Substitutions in a nanobody against aspartate/glutamate leucyltransferase

A lysine on one strand of the target, the aspartate/glutamate leucyltransferase of Alphaproteobacteria, set a positive charge between a glutamate and a patch of hydrophobic side chains. The binder facing it was a 118-residue nanobody. Every structure and binding outcome here came from computation, and nothing was measured.

Target: MSRANQSFLRNDWSQIERVFYMTAPAPCPYLPHRTERKLITALDFGDDESFDQLSWSGFRRSHEIAYRPACPSCNACKSARIDVARHRPSRTQAKIMRRNADLSRSVQPARCSTEHWTLFDGYIRNRHGDSEMALMTPDDLRMMIEQTTVESGLLEWRDAEGSLRACMLYDVMADGFSAVYSFFDTEDTRRSLGTFCILDAVEHLAEVGLSKLYLGYWIEGSTTMDYKNQFSGVEVHAKGRWLAVASEPGTS

Starting binder: QVQLVESGGGLVQPGGSLRLSCVDSRSSSGDGVYNWYRQAPGKERELVAALYMGVLPRYADSVKGRFTISRDNAKNTVYLQMRDLKPEDTAVYYCNLSGLETGSSGPWGQGTQVTVSS

The two are predicted to dock like this:
């Protein structure tokens, strides 16, 4: 309420200008022997049209900023999205959906609770034990979820006992959701909850009449971020436009 | 071992100014975030200002327009220039250099005390 009004000066047009910054060259964190640079800008509260346009141009959000790759001689990082209308679950993916049919999805405000922290802590310790992410505190998670200047929300998946099993932080776009971060229970790996969250988010978007699920960056040549080959209907942003990627639904 | 040392705190009257310094003994990081936090008695630590990836400043609403974060690469020093100080700015101020998602993680040093009183 009052926070949104503090981003504007009365009778002042100067807040319309957008400033972009270029980061210094640094070693690429994803591909060895590559140099990265980023183009970054601030996302002011209530600036939904800019967020849509930045996201359609390949930017992604973290906290109150948006950034995209601007590497001097590398184009491996491509913003990726799933086109809801073209997506068709593979046989394996249909099995994943059935295996998780006991979970109920809900849409919740982007507010962090102790329950979210407990799920996240278990997730990070299992998946990223010695990584920098394992150093996150409950306050860091709260800021990741709540420190946003765009419309954001949580998809939650709960079992029949009401226990939180998976969570996806998303941003609202005019044409769909942008998935910011997902965390989930890692004790029953047969559920494939990471894949399930994406599949069920696509289902949710279809139910509410939205057309795109943005997945962040696909990194050509990196096995850890190469999810475009898992899903049908994937599009990538390259050369100023969104291009369909030919892929086959998985069959197992 | 990381050694970030805060200095520049003190006692100041309302409306006054202080400049806090944070010396980073390591080589600079291009992708990190320099943060200033503060913690008042009985309150949780809160982010005051951040310098994202060394180039993009952001501020808490309570200090926007009054505080300026900056970096002097030649001195490996991050500054928090505080102007128009108010009693509610009274706190211990801490700096850190973090990854994008880990800005509130420890370990925390002693910080530097800022006290604003008439």
């Amino acid at each position: 309420m009052s926070r949104a009004n503090q981003s504007f000066l009365r009778n002042d047009w100067s807040q319309i200008e957008r400033v972009f910054y270029m980061t210094a060259p640094a070693p690429c964190p994803y591909l060895p022997h590559r140099t990265e640079r980023k183009l970054i800008t601030a996302l002011d509260f209530g600036d939904d049209e800019s967020f849509d346009q930045l996201s359609w141009s390949g930017f992604r959000r973290s906290h109150e900023i948006a950034y995209r790759p601007a590497c001097p001689s590398c184009n491996a990082c491509k913003s990726a999205r799933i086109d809801v209308a073209r997506h068709r679950p593979s046989r394996t993916q249909a099995k994943i959906m059935r295996r998780n049919a006991d979970l109920s999805r809900s849409v919740q405000p982007a507010r962090c609770s102790t329950e979210h922290w407990t799920l996240f802590d278990g997730y990070i310790r299992n998946r990223h034990g010695d990584s920098e992410m394992a150093l996150m505190t409950p306050d860091d998670l709260r800021m990741m979820i709540e420190q946003t200047t765009v419309e954001s929300g949580l998809l939650e998946w709960r079992d029949a006992e009401g226990s939180l099993r998976a969570c996806m932080l998303y941003d609202v776009m005019a044409d769909g959701f942008s998935a910011v971060y997902s965390f989930f229970d890692t004790e029953d790996t047969r559920r494939s909850l990471g894949t399930f969250c994406i599949l069920d988010a696509v289902e949710h978007l279809a139910e509410v009449g939205l057309s795109k699920l943005y997945l962040g960056y696909w990194i050509e040549g990196s096995t850890t971020m190469d999810y475009k080959n898992q899903f049908s209907g994937v599009e990538v942003h390259a050369k100023g436009r969104w291009l369909a990627v030919a892929s086959e639904p998985g069959t197992s | 071992q990381v050694q970030l040392v805060e200095s520049g705190g003190g006692l100041v009257q309302p409306g006054g100014s202080l400049r806090l310094s944070c010396v980073d003994s390591r080589s600079s990081s291009g992708d990190g975030v320099y943060n200033w936090y503060r913690q008042a008695p009985g309150k949780e630590r809160e982010l005051v200002a951040a310098l994202y990836m060394g180039v993009l400043p952001r501020y808490a609403d309570s200090v926007k327009g009054r505080f300026t974060i900056s970096r002097d690469n030649a001195k490996n020093t991050v500054y928090l220039q505080m102007r128009d100080l108010k009693p509610e700015d009274t706190a211990v101020y801490y700096c850190n250099l973090s990854g994008l998602e880990t800005g509130s993680s420890g370990p925390w040093g002693q910080g530097t005390q800022v006290t604003v009183s008439s």

Numbering ran sequentially along each chain, without an antibody scheme. The starting design served as the first lead.

Carrying L56Y + T102K + G103S, the complex was predicted to be far less stable than the current lead. In CDR2, L56 had rested against the target's Y21, I40, T41, A42 and I65, while T102 and G103 in CDR3 only grazed the target near D140. The variant could not be placed reliably. Tyrosine may have crowded the leucine's site, but no single substitution could be blamed.

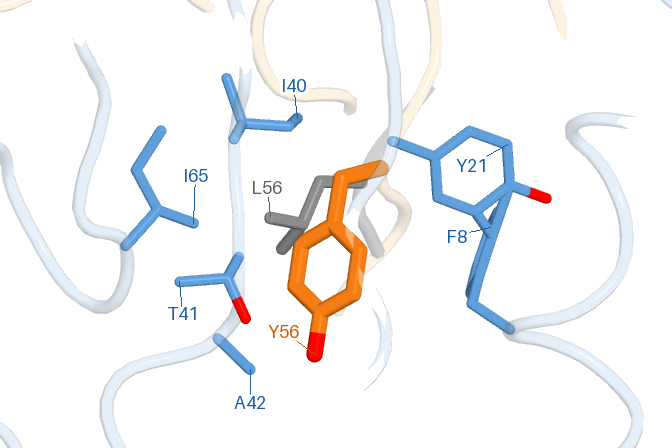
L56Y near target Y21, I40, T41, A42 and I65, with the old side chain gray, the new one orange and target residues blue. Throughout, dashed lines are the polar contacts of just the one model drawn; the text follows the consensus of the predictions, so the two can differ.

The Y52->K variant was predicted to engage the target far less strongly than the current lead. This CDR2 tyrosine had lain against target I65, and with lysine no dependable pose emerged. A flexible, charged chain was probably a poor substitute for a ring on that hydrophobic surface.

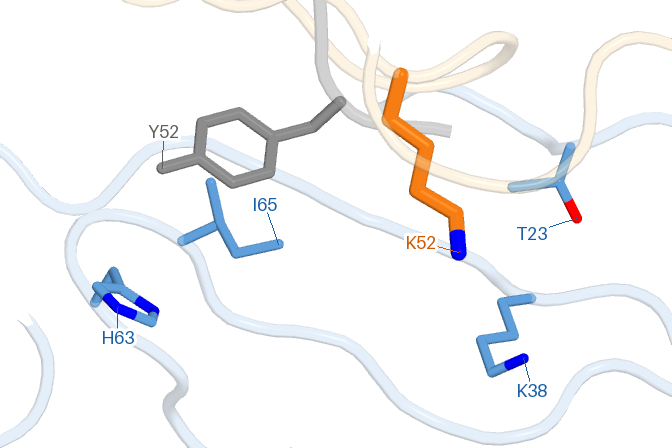
Y52K laid onto the earlier design's pose, near target T23, K38, H63 and I65.

With D31->N on the binder, predicted binding rose, and the variant became the current lead. In CDR1, D31 had formed a salt bridge with the target's lysine, K38, but also sat near the like charge of E36. The neutral asparagine only brushed target A24 and A26. The pose shifted, bringing binder L100 against K38 and giving binder R58 a hydrogen bond to the target's L43 backbone. Relief of repulsion, the new pose, or both may have outweighed the lost bridge.

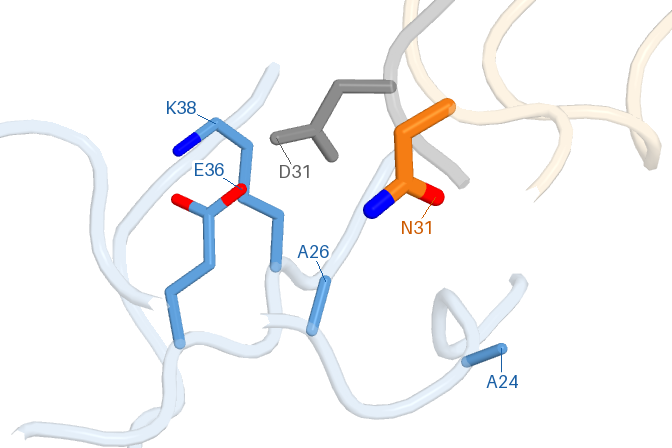
D31N with target A24, A26, E36 and K38.

The binder bearing R58->K underperformed the current lead in the prediction. The CDR2 arginine had bridged to target D44 and E64, bonded to the L43 backbone and leaned on A42, E64 and I65. In a shifted pose, lysine kept only the E64 bridge. Charge alone seemed insufficient, as arginine's broad guanidinium group can serve several partners at once.

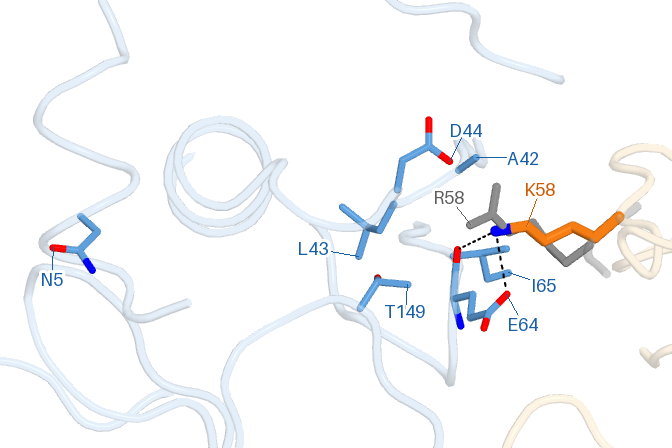
R58K with target A42, L43, D44, E64 and I65.

The modelled effect of R58->A was to weaken binding greatly. Alanine made none of the arginine's polar contacts and met target L9 instead. The pose moved, and binder L56 left target I65. Together, the steps at position 58 suggested that arginine helped hold CDR2 in place.

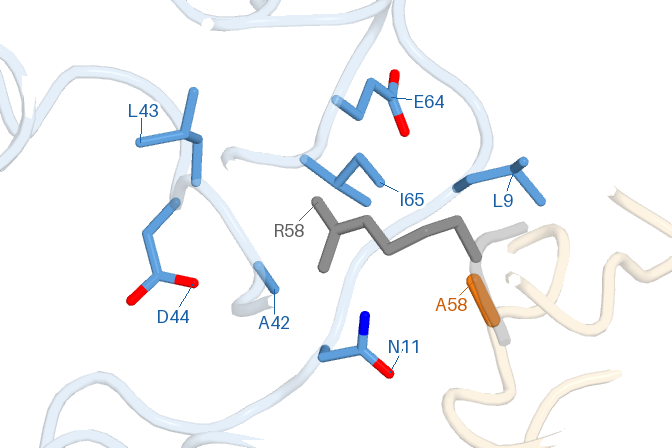
R58A with target L9, A42, L43, D44, E64 and I65.

With E101->D, the binder was predicted to be on par with the current lead, which was retained. This CDR3 glutamate had bridged to target K38, hydrogen-bonded to Y30 and lain against Y67. The shorter aspartate bridged to target R60 and bonded to Y67, apparently trading one set of polar partners for a comparable one.

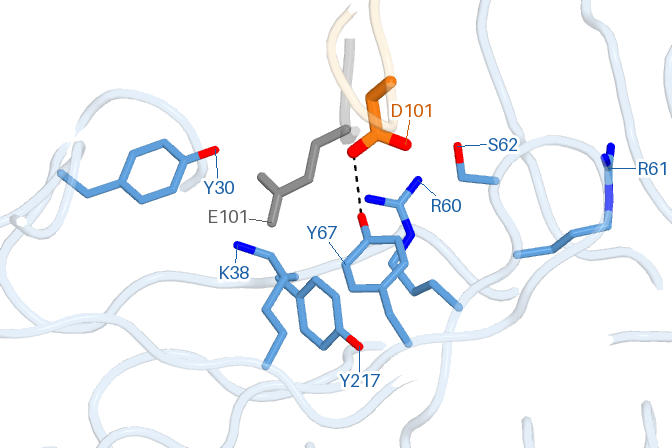
E101D with target Y30, K38, R60, S62 and Y67.

Carrying S29->F + L100->V + E101->D, the complex appeared less stable in the model than the current lead. F29 in CDR1 found no lasting partner. V100 in CDR3 kept the backbone hydrogen bond to target S62 but lost leucine's packing against K38, S62, I65 and Y67. D101 bonded to Y67 without a salt bridge. Since E101->D alone had been neutral, the shorter valine was a plausible cause, though it was never tested separately.

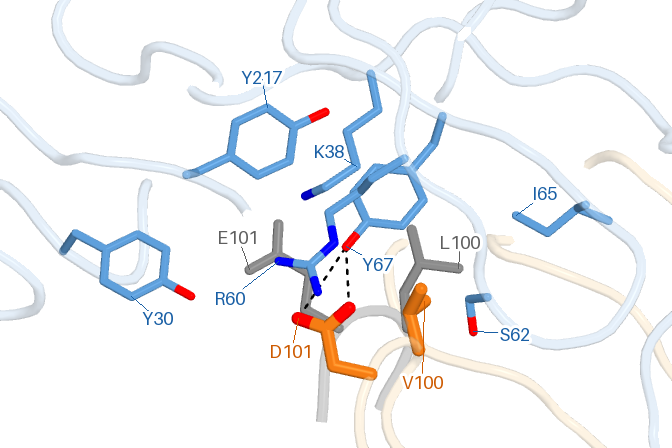
L100V and E101D with target Y30, K38, R60, S62, I65 and Y67.

The E101->M + T102->V + S104->G variant was computed to engage the target less strongly than the current lead. Methionine gave up the glutamate's bonds to target K38 and Y30 and made only glancing contacts. V102 settled against target M133 and M136, while G104 lost serine's contact with M136. Removing the acid may have mattered, but these CDR3 changes could not be disentangled.

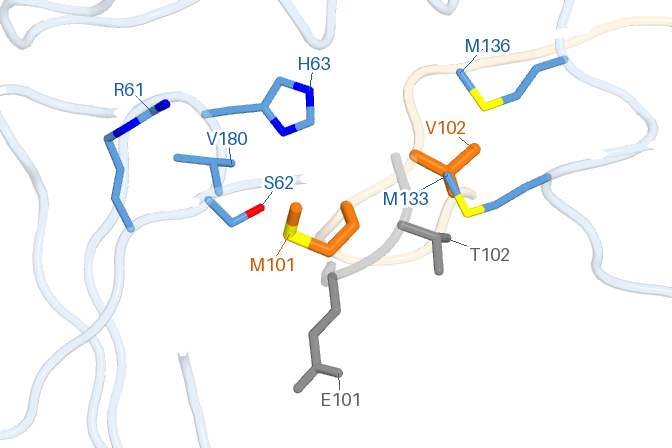
E101M and T102V, with the old binder laid onto the new pose, near target S62, H63, M133 and M136.

With S104->L on the binder, predicted binding went up, and this became the current lead. Serine had touched target M136, whereas leucine reached F120, M136, M144 and Y181. These aromatic and methionine side chains offered a hydrophobic pocket that leucine probably filled better. Framework E44 of the binder also gained contact with target R142.

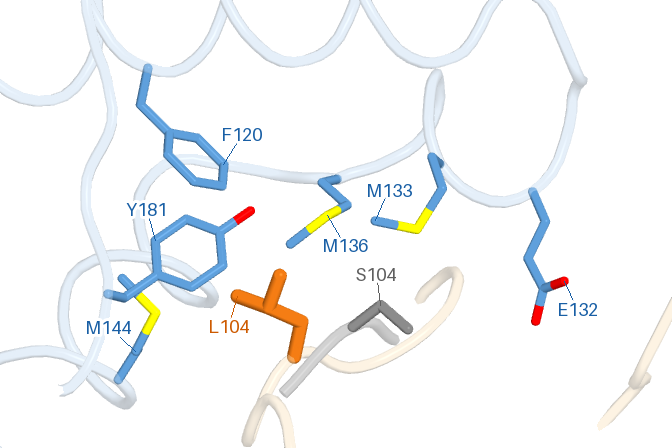
S104L with target F120, M133, M136, M144 and Y181.

The binder bearing G30->Y was predicted to underperform the current lead. Neither residue at this CDR1 position held a stable contact. Elsewhere, the binder's Y37, E44 and L47 parted from target M143, R142 and Q147 respectively, and L47 met M143 instead. Nothing local explained the result.

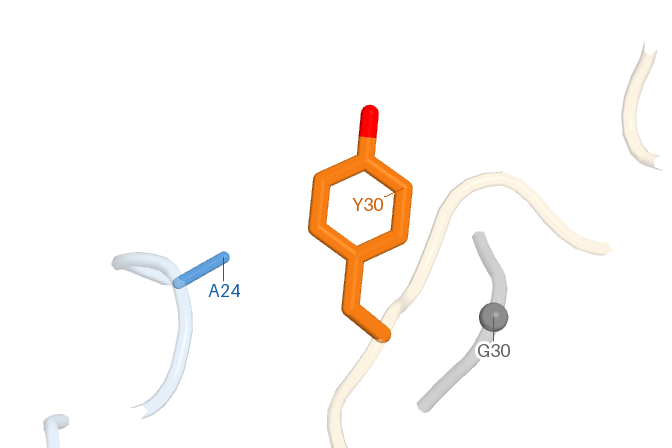
G30Y near target A24.

In the model, G99->Y left binding about as it was, and it was not adopted. The CDR3 glycine had no lasting partner, while tyrosine lay against target M133. That gain may have been offset by lost hydrogen bonds, from binder R58 to the target's L43 backbone and from binder E101 to target Y30.

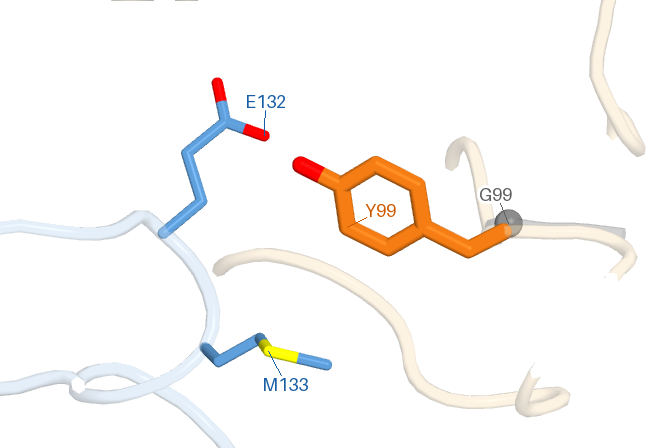
G99Y with target E132 and M133.

G30->Y + V33->I + G99->Y gave a better predicted binder than the current lead, and all three were carried forward. Binder Y30 still had no stable contact, I33 in CDR1 newly grazed target S62, and Y99 now hydrogen-bonded to target E132. Neither tyrosine had helped alone and V33->I was never isolated, so the gain could be assigned only to the combination.

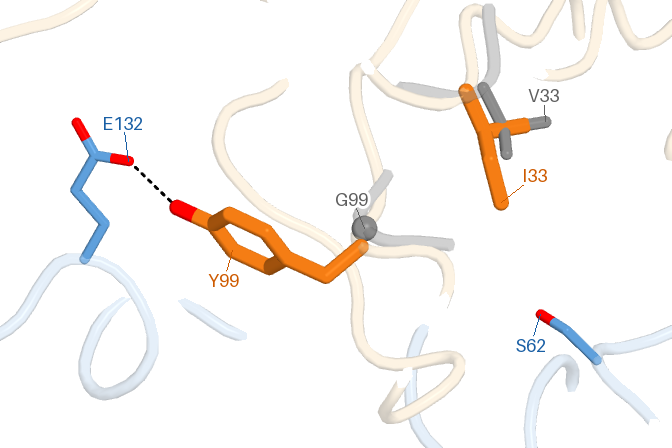
G99Y and V33I with target S62 and E132.

Carrying L56->I + Y99->K + E101->W, the complex was modelled as far less stable than the current lead. I56 kept target Y21, I40 and T41 but lost A42 and I65. K99 formed a salt bridge with target E132, and W101 replaced the K38 bridge with packing on T23, K38, I40 and Y67. The pose shifted, and binder V55 and L100 lost contacts. Isoleucine's different branching or tryptophan's bulk may have disturbed the fit.

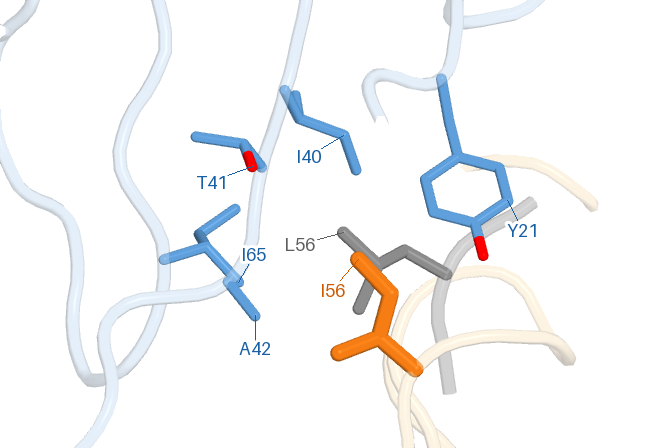
L56I with target Y21, I40, T41, A42 and I65.

The Y52->I variant was predicted to engage the target far less strongly than the current lead. By now the tyrosine lay against target H63 and I65 and hydrogen-bonded to the E64 backbone. Isoleucine kept only I65. Taken with the lysine result, this suggested that the site needed tyrosine's ring and hydroxyl, and that hydrophobicity alone was not enough.

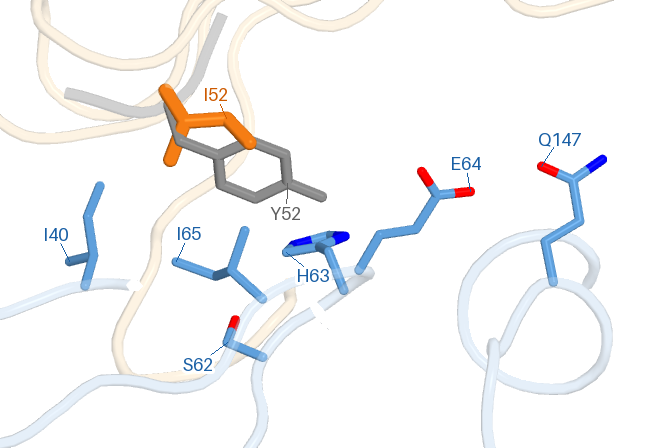
Y52I with target I40, H63, E64 and I65.

With N96->Y on the binder, predicted binding fell far below the current lead. The asparagine at the base of CDR3 had scarcely reached target D140, whereas tyrosine pressed against it and formed a hydrogen bond. However, binder G103 lost its backbone bond to target H63, L104 left M144, and L47 left Q147. The larger ring may have displaced neighbouring contacts worth more than its own.

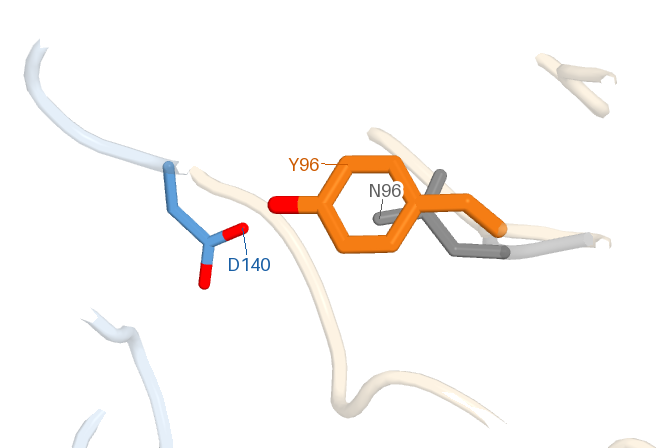
N96Y with target D140.

The best design overall carried G30->Y + D31->N + V33->I + G99->Y + S104->L. It had a confidently modelled interface and was predicted to bind far better than the start.

Final binder: QVQLVESGGGLVQPGGSLRLSCVDSRSSSYNGIYNWYRQAPGKERELVAALYMGVLPRYADSVKGRFTISRDNAKNTVYLQMRDLKPEDTAVYYCNLSYLETGLSGPWGQGTQVTVSS

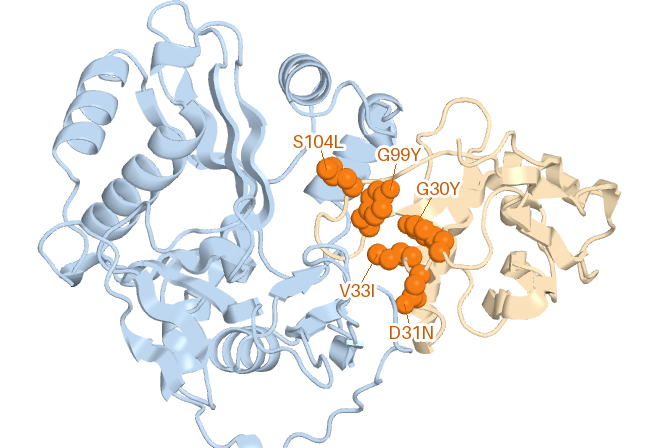
The whole final complex, with the target pale blue, the binder pale orange and side chains that differ from the start as orange spheres.

For this target, the predictions favored a CDR2 with tyrosine at 52 against target H63, E64 and I65, and arginine at 58 between D44 and E64. Binder M53, V55 and L56 covered the hydrophobic surface around target I40. In CDR3, they favored leucine at 104 in the pocket of target F120, M136, M144 and Y181 and, less certainly, leucine at 100 and an acid at 101 near K38. Neutral asparagine was preferred to aspartate at 31, while Y99 helped only in combination, if at all. Framework residues Y37, E44, R45, L47 and W108 met the target from D139 to Q147. The models argued against replacing Y52 or R58, adding bulk at 96, or accepting a new contact at the cost of established ones.